# Refining a minibinder against maleylpyruvate isomerase

Target, a maleylpyruvate isomerase from Streptomycetaceae: MTSPTPPSTSPDPADAPAPADTPDTPDAPDAQETQEAPDAFGLLLGEAMTGAERFGHRQHVRLTWLAVRRHGVDAALGLITDGIRRTAAKAGAPQKFHVTMTRAWVELVAHHLAAHHADAAPDFAEIEEIEEIDGFNEFDGFADRHPDLLDKELLARHYRPATLASEQARTAWVEPDLTPFPWADQLS

Starting binder, 66 residues: MTLEELLKALEEFMEENYPSYDEEEYYEFLEEAKKAENIEELREVFDRVKIHSYIWDPDADFLENQ

Computed backbone of the complex, before any changes:
Amino acid sequence: MTSPTPPSTSPDPADAPAPADTPDTPDAPDAQETQEAPDAFGLLLGEAMTGAERFGHRQHVRLTWLAVRRHGVDAALGLITDGIRRTAAKAGAPQKFHVTMTRAWVELVAHHLAAHHADAAPDFAEIEEIEEIDGFNEFDGFADRHPDLLDKELLARHYRPATLASEQARTAWVEPDLTPFPWADQLS
Amino acid sequence: MTLEELLKALEEFMEENYPSYDEEEYYEFLEEAKKAENIEELREVFDRVKIHSYIWDPDADFLENQ
Repeated sequence: MTSPTPPSTSPDPADAPAPADTPDTPDAPDAQETQEAPDAFGLLLGEAMTGAERFGHRQHVRLTWLAVRRHGVDAALGLITDGIRRTAAKAGAPQKFHVTMTRAWVELVAHHLAAHHADAAPDFAEIEEIEEIDGFNEFDGFADRHPDLLDKELLARHYRPATLASEQARTAWVEPDLTPFPWADQLS
Repeated sequence: MTLEELLKALEEFMEENYPSYDEEEYYEFLEEAKKAENIEELREVFDRVKIHSYIWDPDADFLENQ
């Protein structure tokens, strides 16, 4: 019953690894603009849009929440960073990509996700009971319990405007210059 | 740079980046910028205008029409 994997493994020497309907020559690693095969970021992006009319801040938080849940915070940071950078470049606006804001949001979502699960380890059954409420979207439950993440002004609590608007923060990680992030206190 | 020159630069920036703002936010920033009385005040407004344009939170236009 299981369809036999075609073990025919003719080497993939040419323009297409399998019967190619499109001219997918290996122009560069991942010359994906002419292909519709989704990468990991694209799959997460599509799922984050499910049920939404526009890709707004809530969808960005959902995208990040998905990435962290499935890949862990370190891999999610890379995936989200590369995906947003490519999206900005493809839109002709590479200067809209912001290193510090991108990382801060990934780490904020990861912190809230870890607190959501690990903080209540002895009581996880009761917390997971909440996540399994009938008809309730799991992200919706997370967002309801972590409303600060839906505040697109959240980073203003941690950075002065001049700091976030600086080219230094846009191109490299800059530490908060107002309230520290909560995980700095978690180490005590 | 003069206050008038900075205000013009801010207005041009916002027009170029219009889809990154919702309509209420857009006009609130413009009103705030026009009320600034000196370079320091206007630069602070411009900094917030720039922050709201960054793609961590891209508007749907990037994704809707490619």

The binder's third helix lay against target Pro161, Leu164 and Ala165. The loop after it ran past target Lys96, Met101, His60 and Trp105 toward Leu45 and Phe55. All structures and outcomes here were computed by prediction, not measured.

## 1. Ile55 to Pro

Binder Ile55, in the loop, touched target Ile84 and shared a backbone hydrogen bond with Lys96. The replacement was predicted to be harmless, but brought no gain and was not kept. Proline, which lacks a backbone NH, lost that bond but made one to target His60, perhaps an even trade.

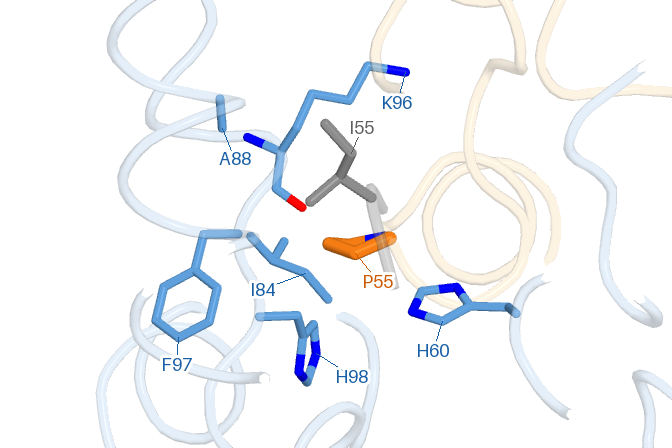
Ile55 to Pro (old side chain gray, new orange), with target His60, Ile84 and Lys96 in blue. In every panel, a dashed line is a polar contact in that particular model; the discussion ignores those that don't recur across predictions.

## 2. Ile51 to Met, Phe62 to Met

Helix residue Ile51 met target Met101, Pro161, Leu164 and Ala165; loop residue Phe62 met Ala91 and Lys96. The pair was predicted to be harmful. Met62 kept its partners, while Met51 lost target Pro161 and Ala165. Flexible methionines may have packed less snugly.

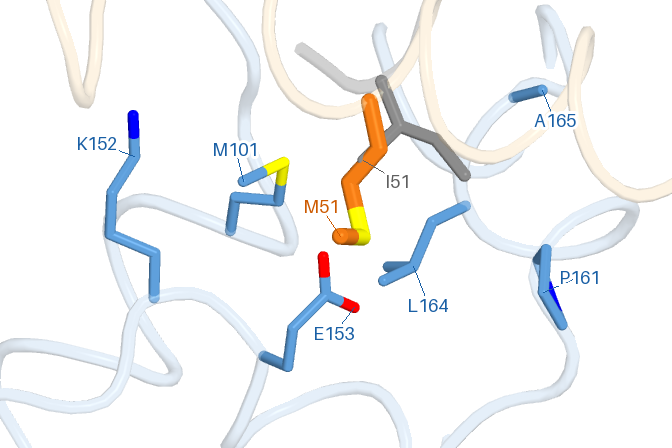
Ile51 to Met, with target Met101, Pro161, Leu164 and Ala165.

## 3. Glu44 to Leu, Lys50 to Glu

In the third helix, Glu44 grazed target Pro161 and Lys50 rested on Ala165. These replacements were predicted to be very harmful. No reliable placement of the binder emerged, so contacts could not explain why.

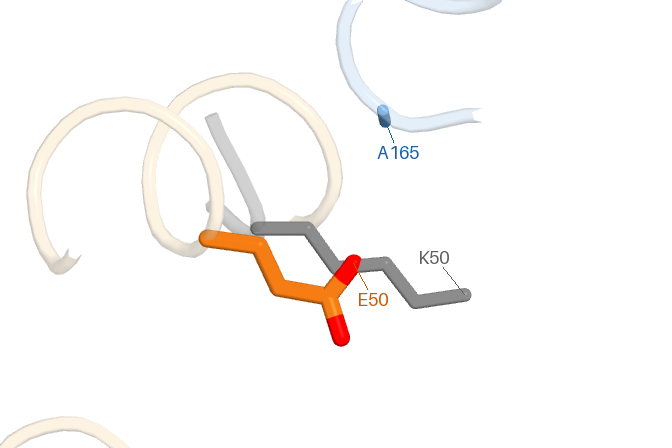
Lys50 to Glu, beside target Ala165.

## 4. Asn17 to Ser, Asp47 to Thr, Tyr54 to Val, Asp57 to Glu

Asn17, in the first helix, hydrogen-bonded to target Lys96, and Asp47 met the target's Pro161 patch. Tyr54 touched target Lys96, His98, Met101 and Arg170, and Asp57 touched His60. The set was predicted to be very harmful. The binder's position became uncertain, and no single replacement could be blamed.

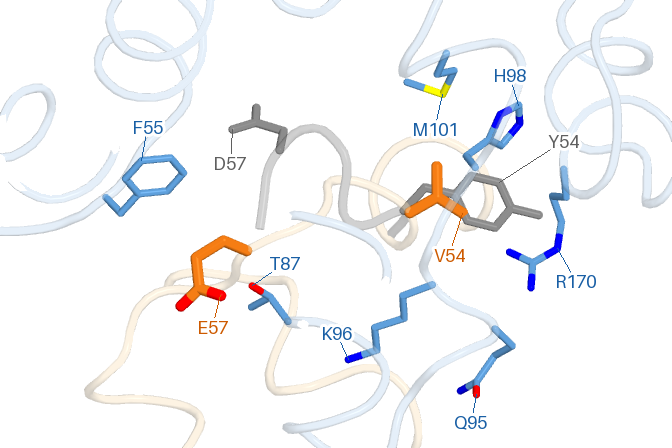
Tyr54 to Val and Asp57 to Glu, with target Lys96, His98 and Met101.

## 5. Arg48 to Gln

Arg48, in the third helix, leaned on target Pro161. Glutamine was predicted to be very harmful, leaving no dependable binding arrangement. Arginine's length or charge may have mattered.

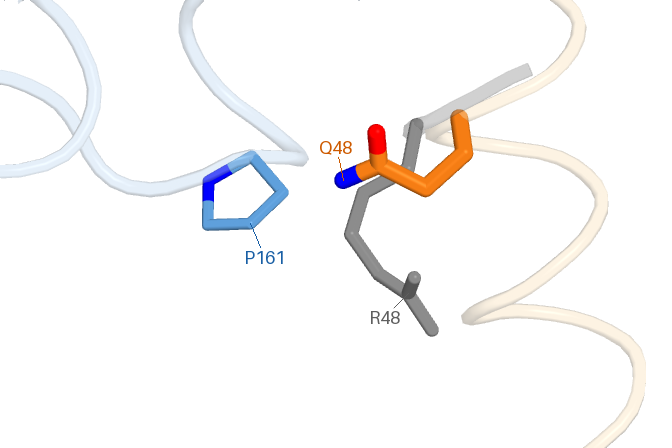
Arg48 to Gln, beside target Pro161.

## 6. Ile51 to Val, Trp56 to Phe, Pro58 to Gly, Ala60 to Ser

Ile51 occupied the patch around target Leu164. In the loop, Trp56 touched target His60 and Trp105, Pro58's backbone bonded to His60, and Ala60 met target Phe55. Predicted to be helpful, this combination became the working design.

Phe56 kept tryptophan's partners and added target Val61 and His57, including a backbone hydrogen bond to the latter. Val51 retained target Leu164 and Ala165, while Gly58 and Ser60 made little contact. A smaller ring and a freer backbone may have let the loop settle, though no replacement was isolated.

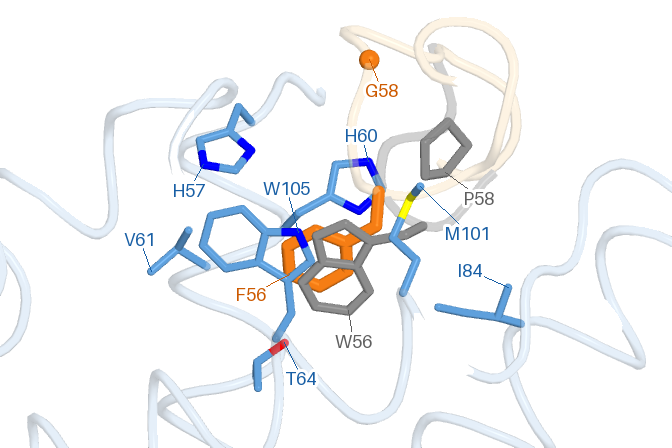
Trp56 to Phe and Pro58 to Gly, with target His57, His60, Val61 and Trp105.

## 7. Asp59 to Ser, Phe62 to Ile, Leu63 to Phe, Glu64 to Asp

Asp59 brushed target Arg54, and Phe62 touched Ala91, Ala93 and Lys96. Leu63 sat among target Phe41, Leu45 and Phe55, while Glu64 hydrogen-bonded to the Phe55 backbone. The trial was predicted to be very harmful. The binder shifted and none of the new residues held a lasting contact, suggesting that this stretch had served as an anchor.

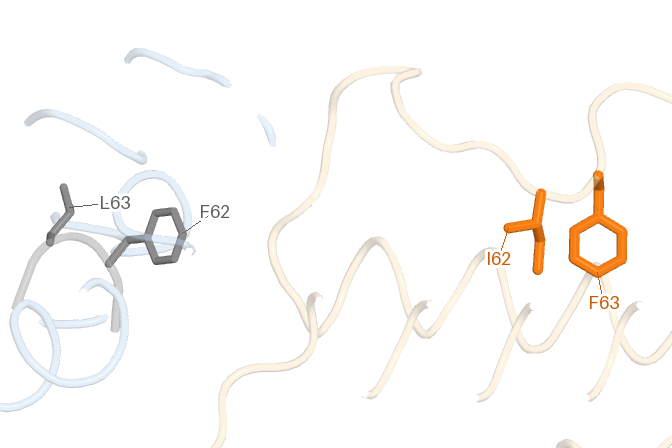
Leu63 to Phe and Phe62 to Ile, with the old binder superimposed on the new placement.

## 8. Tyr54 to Phe

Tyr54 lay against target Lys96, His98, Met101 and Arg170. Removing its hydroxyl was predicted to be helpful, and Phe54 joined the working design. The ring kept the same neighbours, while binder Ser60 gained a backbone hydrogen bond with target Phe55. The hydroxyl may have been costly to bury without a partner.

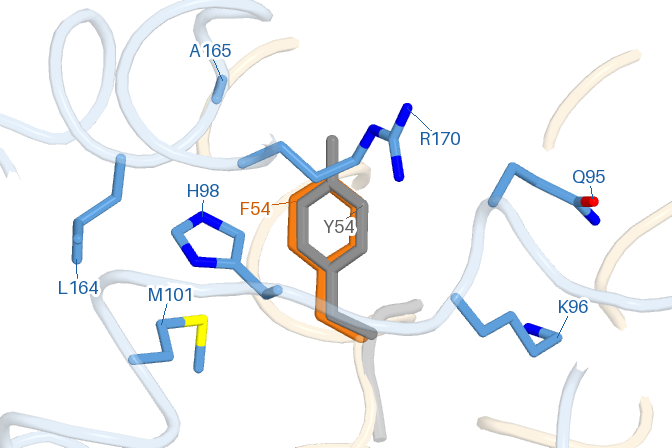
Tyr54 to Phe, with target Lys96, His98, Met101 and Arg170.

## 9. Arg48 to Met

Arg48 still rested against target Pro161. Methionine was predicted to be very harmful, although it preserved that contact. Since glutamine also fared badly, positive charge may have been important, but the contacts showed no charged partner.

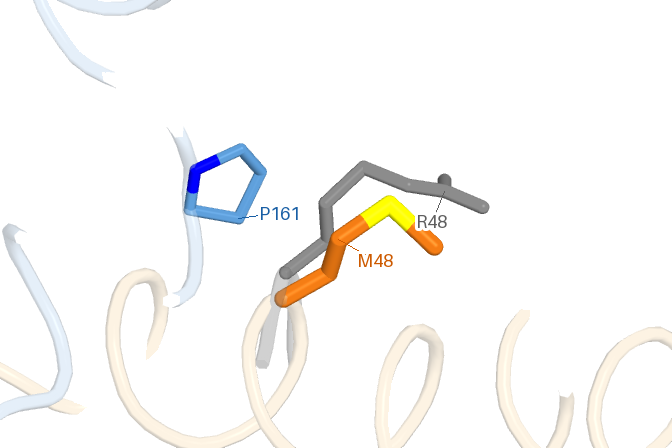
Arg48 to Met, beside target Pro161.

## 10. Phe54 to Tyr, Glu64 to Leu

Phe54 sat by target His98 and Met101. Glu64 touched target Met49, Arg54 and Phe55, bonding to the Phe55 backbone. Together the replacements were predicted to be harmful. Tyr54 kept the ring's contacts but undid an earlier gain, and Leu64 lost the hydrogen bond and target Arg54. Either could have contributed.

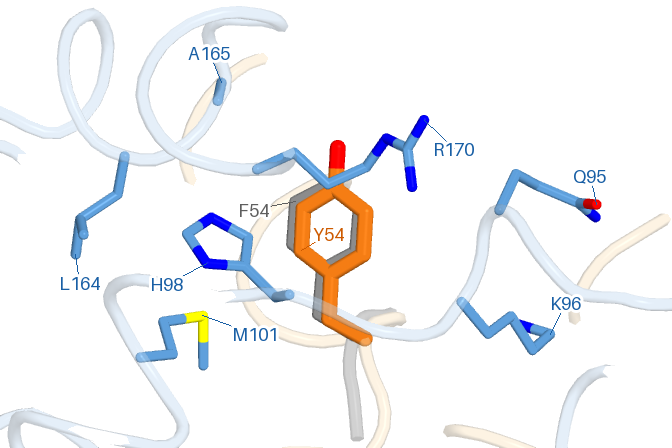
Phe54 to Tyr, with target Lys96, His98, Met101 and Arg170.

## 11. Glu64 to Leu

Glu64, with its bond to target Phe55, was now replaced alone. This was predicted to be very harmful. Leu64 touched only target Phe55, the binder shifted, and binder Asp59 lost its salt bridge to target Arg54. The carboxylate had probably pinned the loop. The contacts did not establish why the harm was milder alongside Tyr54.

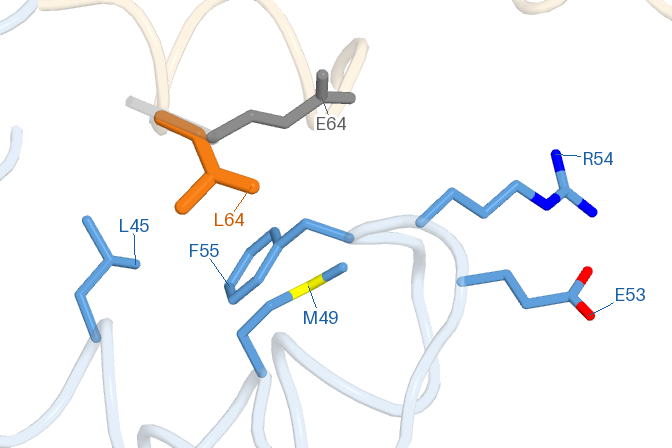
Glu64 to Leu, with target Met49, Arg54 and Phe55.

## 12. Glu44 to Asp, Phe54 to Leu, Phe56 to Tyr, Asp59 to Leu

Glu44 skimmed target Pro161, and Phe54 lay by His98. Phe56 nestled among target His60, Ile80, Ile84, Thr102 and Trp105, and Asp59 paired with target Arg54. The combination was predicted to be very harmful, with no trustworthy placement. A buried hydroxyl, a missing ring or a lost charge could each have contributed.

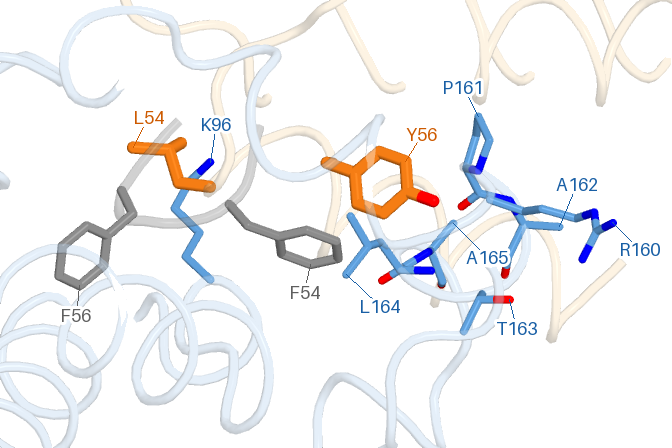
Phe56 to Tyr and Phe54 to Leu, superimposed on the earlier placement, with target Lys96, Pro161 and Leu164.

## 13. Ile55 to Pro, Asp57 to Asn

Ile55 touched target His60, Ile84 and Lys96; Asp57 touched target Met101 and bonded through its backbone to Lys152. The pair was predicted to be helpful and entered the working design. Pro55 kept touching target Ile84 and Lys96, while Asn57 added hydrogen bonds to target Trp105 and the Lys152 backbone.

An amide can donate hydrogen bonds where a carboxylate cannot, a plausible source of the gain. However, proline had been tested alone only in the starting loop, so its share remained unknown.

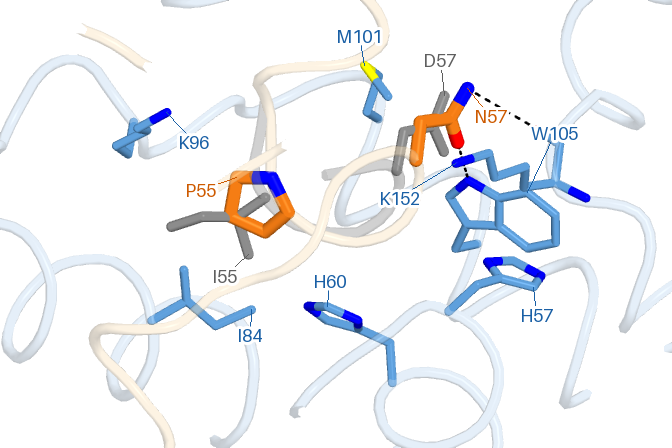
Ile55 to Pro and Asp57 to Asn, with target Ile84, Lys96, Trp105 and Lys152.

## 14. Gln66 to Leu

The binder's terminal Gln66 touched target Leu45 and Thr87. Leucine was predicted to be harmful. It additionally reached target Phe41 and Gly42, but binder Asn57 lost its bonds to target Lys152, which may have outweighed the extra packing.

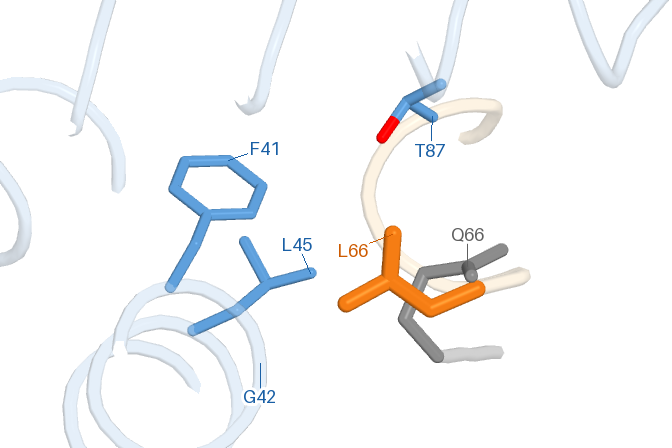
Gln66 to Leu, with target Phe41, Gly42, Leu45 and Thr87.

## 15. Asp47 to Leu, Phe54 to Leu, Asn57 to Asp, Gln66 to Met

Asp47 met target Pro161, Ala162 and Ala165, and Phe54 reached Lys96 and Arg170. Asn57 bonded to target Trp105 and Lys152, and Gln66 touched Leu45 and Thr87. This set was predicted to be very harmful. Met66 kept its neighbours, but Leu47 lost target Ala165, Leu54 lost target Lys96 and Arg170, and Asp57 lost the hydrogen bonds. These losses may have accumulated.

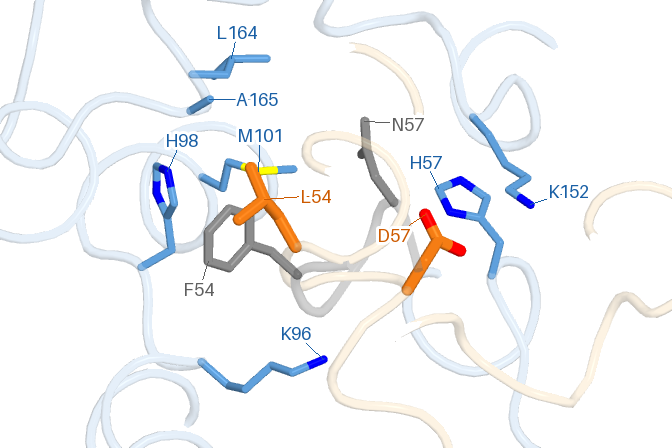
Phe54 to Leu and Asn57 to Asp, with target Lys96, His98, Met101 and Lys152.

## 16. Ser53 to Glu, Phe62 to Glu

Ser53, ending the third helix, bonded through its backbone to target Lys96. Phe62 covered target Ile84, Thr87, Ala88 and Lys96. The glutamates were predicted to be very harmful. Glu62 formed a salt bridge with Lys96, but binder positions 17, 20 and 53 lost their bonds to that lysine. The charge pair apparently could not offset these losses and the reduced nonpolar packing.

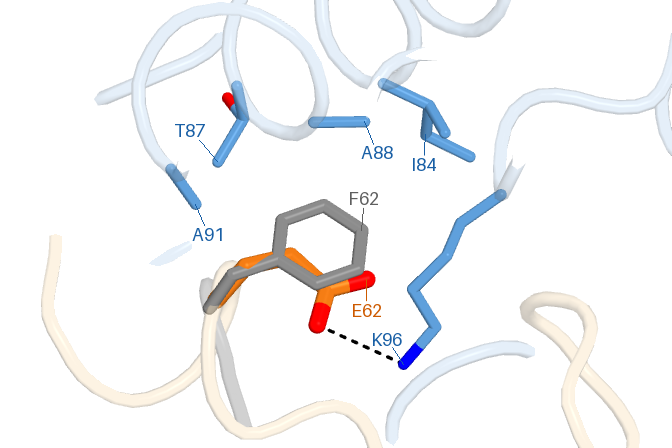
Phe62 to Glu, with target Ile84, Thr87, Ala88 and Lys96.

## 17. His52 to Ala, Asn57 to Gly, Phe62 to Val, Glu64 to Asn

His52 hydrogen-bonded to target Glu153, Asn57 to target Trp105 and Lys152, and Glu64 to target Phe55; Phe62 lay on the target's Ile84 patch. The trial was predicted to be harmful. Ala52 and Gly57 lost their bonds, a possible cause. Val62 touched target Ala88, Ala91 and Lys96, while Asn64 preserved the Phe55 bond but lost target Met49 and Arg54.

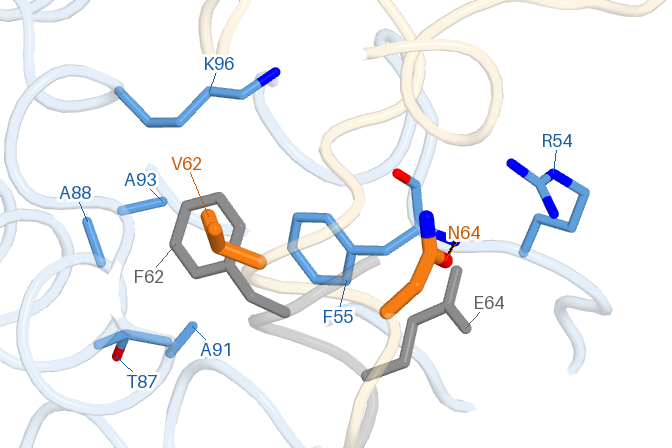
Phe62 to Val and Glu64 to Asn, with target Arg54, Phe55, Ala88 and Lys96.

## 18. Glu64 to Arg

Glu64 lay against target Met49 and Arg54 and bonded to the Phe55 backbone. Reversing its charge was predicted to be very harmful. Arg64 retained only target Met49. Like leucine, its side chain could not accept the hydrogen bond, and target Arg54 may also have repelled it.

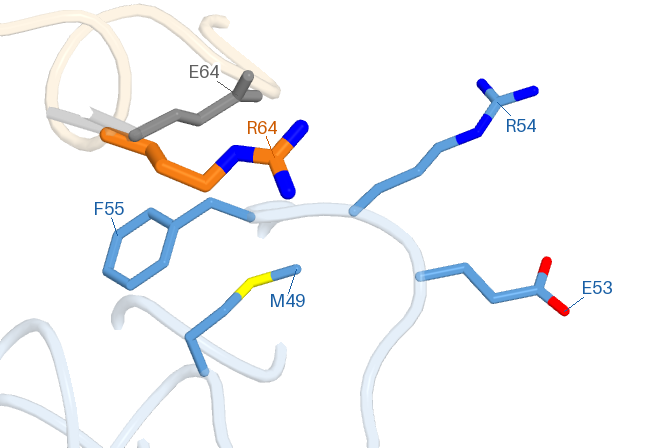
Glu64 to Arg, with target Met49, Arg54 and Phe55.

## The final design and what the target wants

The best design, from trial 13, was predicted to be far better than the start. It carried Val51, Phe54, Pro55, Phe56, Asn57, Gly58 and Ser60.

Final binder: MTLEELLKALEEFMEENYPSYDEEEYYEFLEEAKKAENIEELREVFDRVKVHSFPFNGDSDFLENQ

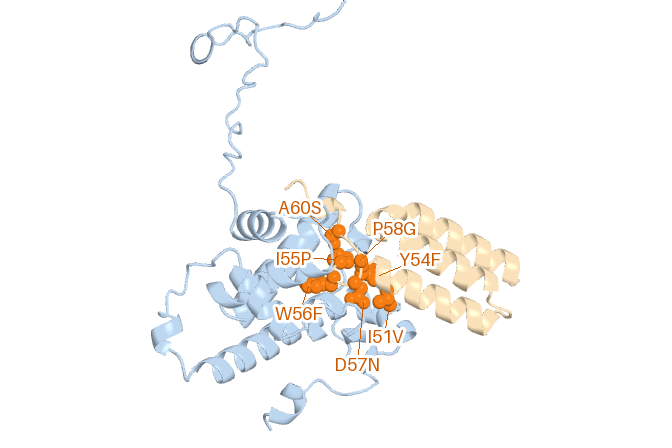
The final complex, with the target pale blue, the binder pale orange and changed side chains as orange spheres.

The predictions favored a loop that combined nonpolar packing with well-placed hydrogen bonds. The clearest evidence supported phenylalanine at binder position 54, against target His98 and Met101, and glutamate at 64, bonded to the target's Phe55 backbone, along with arginine at 48 in the helix.

Grouped replacements suggested a branched nonpolar residue at 51, phenylalanine at 56 beside target Trp105, an amide at 57, and nonpolar side chains like Phe62 and Leu63. The predictions disfavored removing the charge at 48 or 64, restoring the hydroxyl at 54, and gaining packing or a salt bridge at the expense of hydrogen bonds to target Lys96 and Lys152.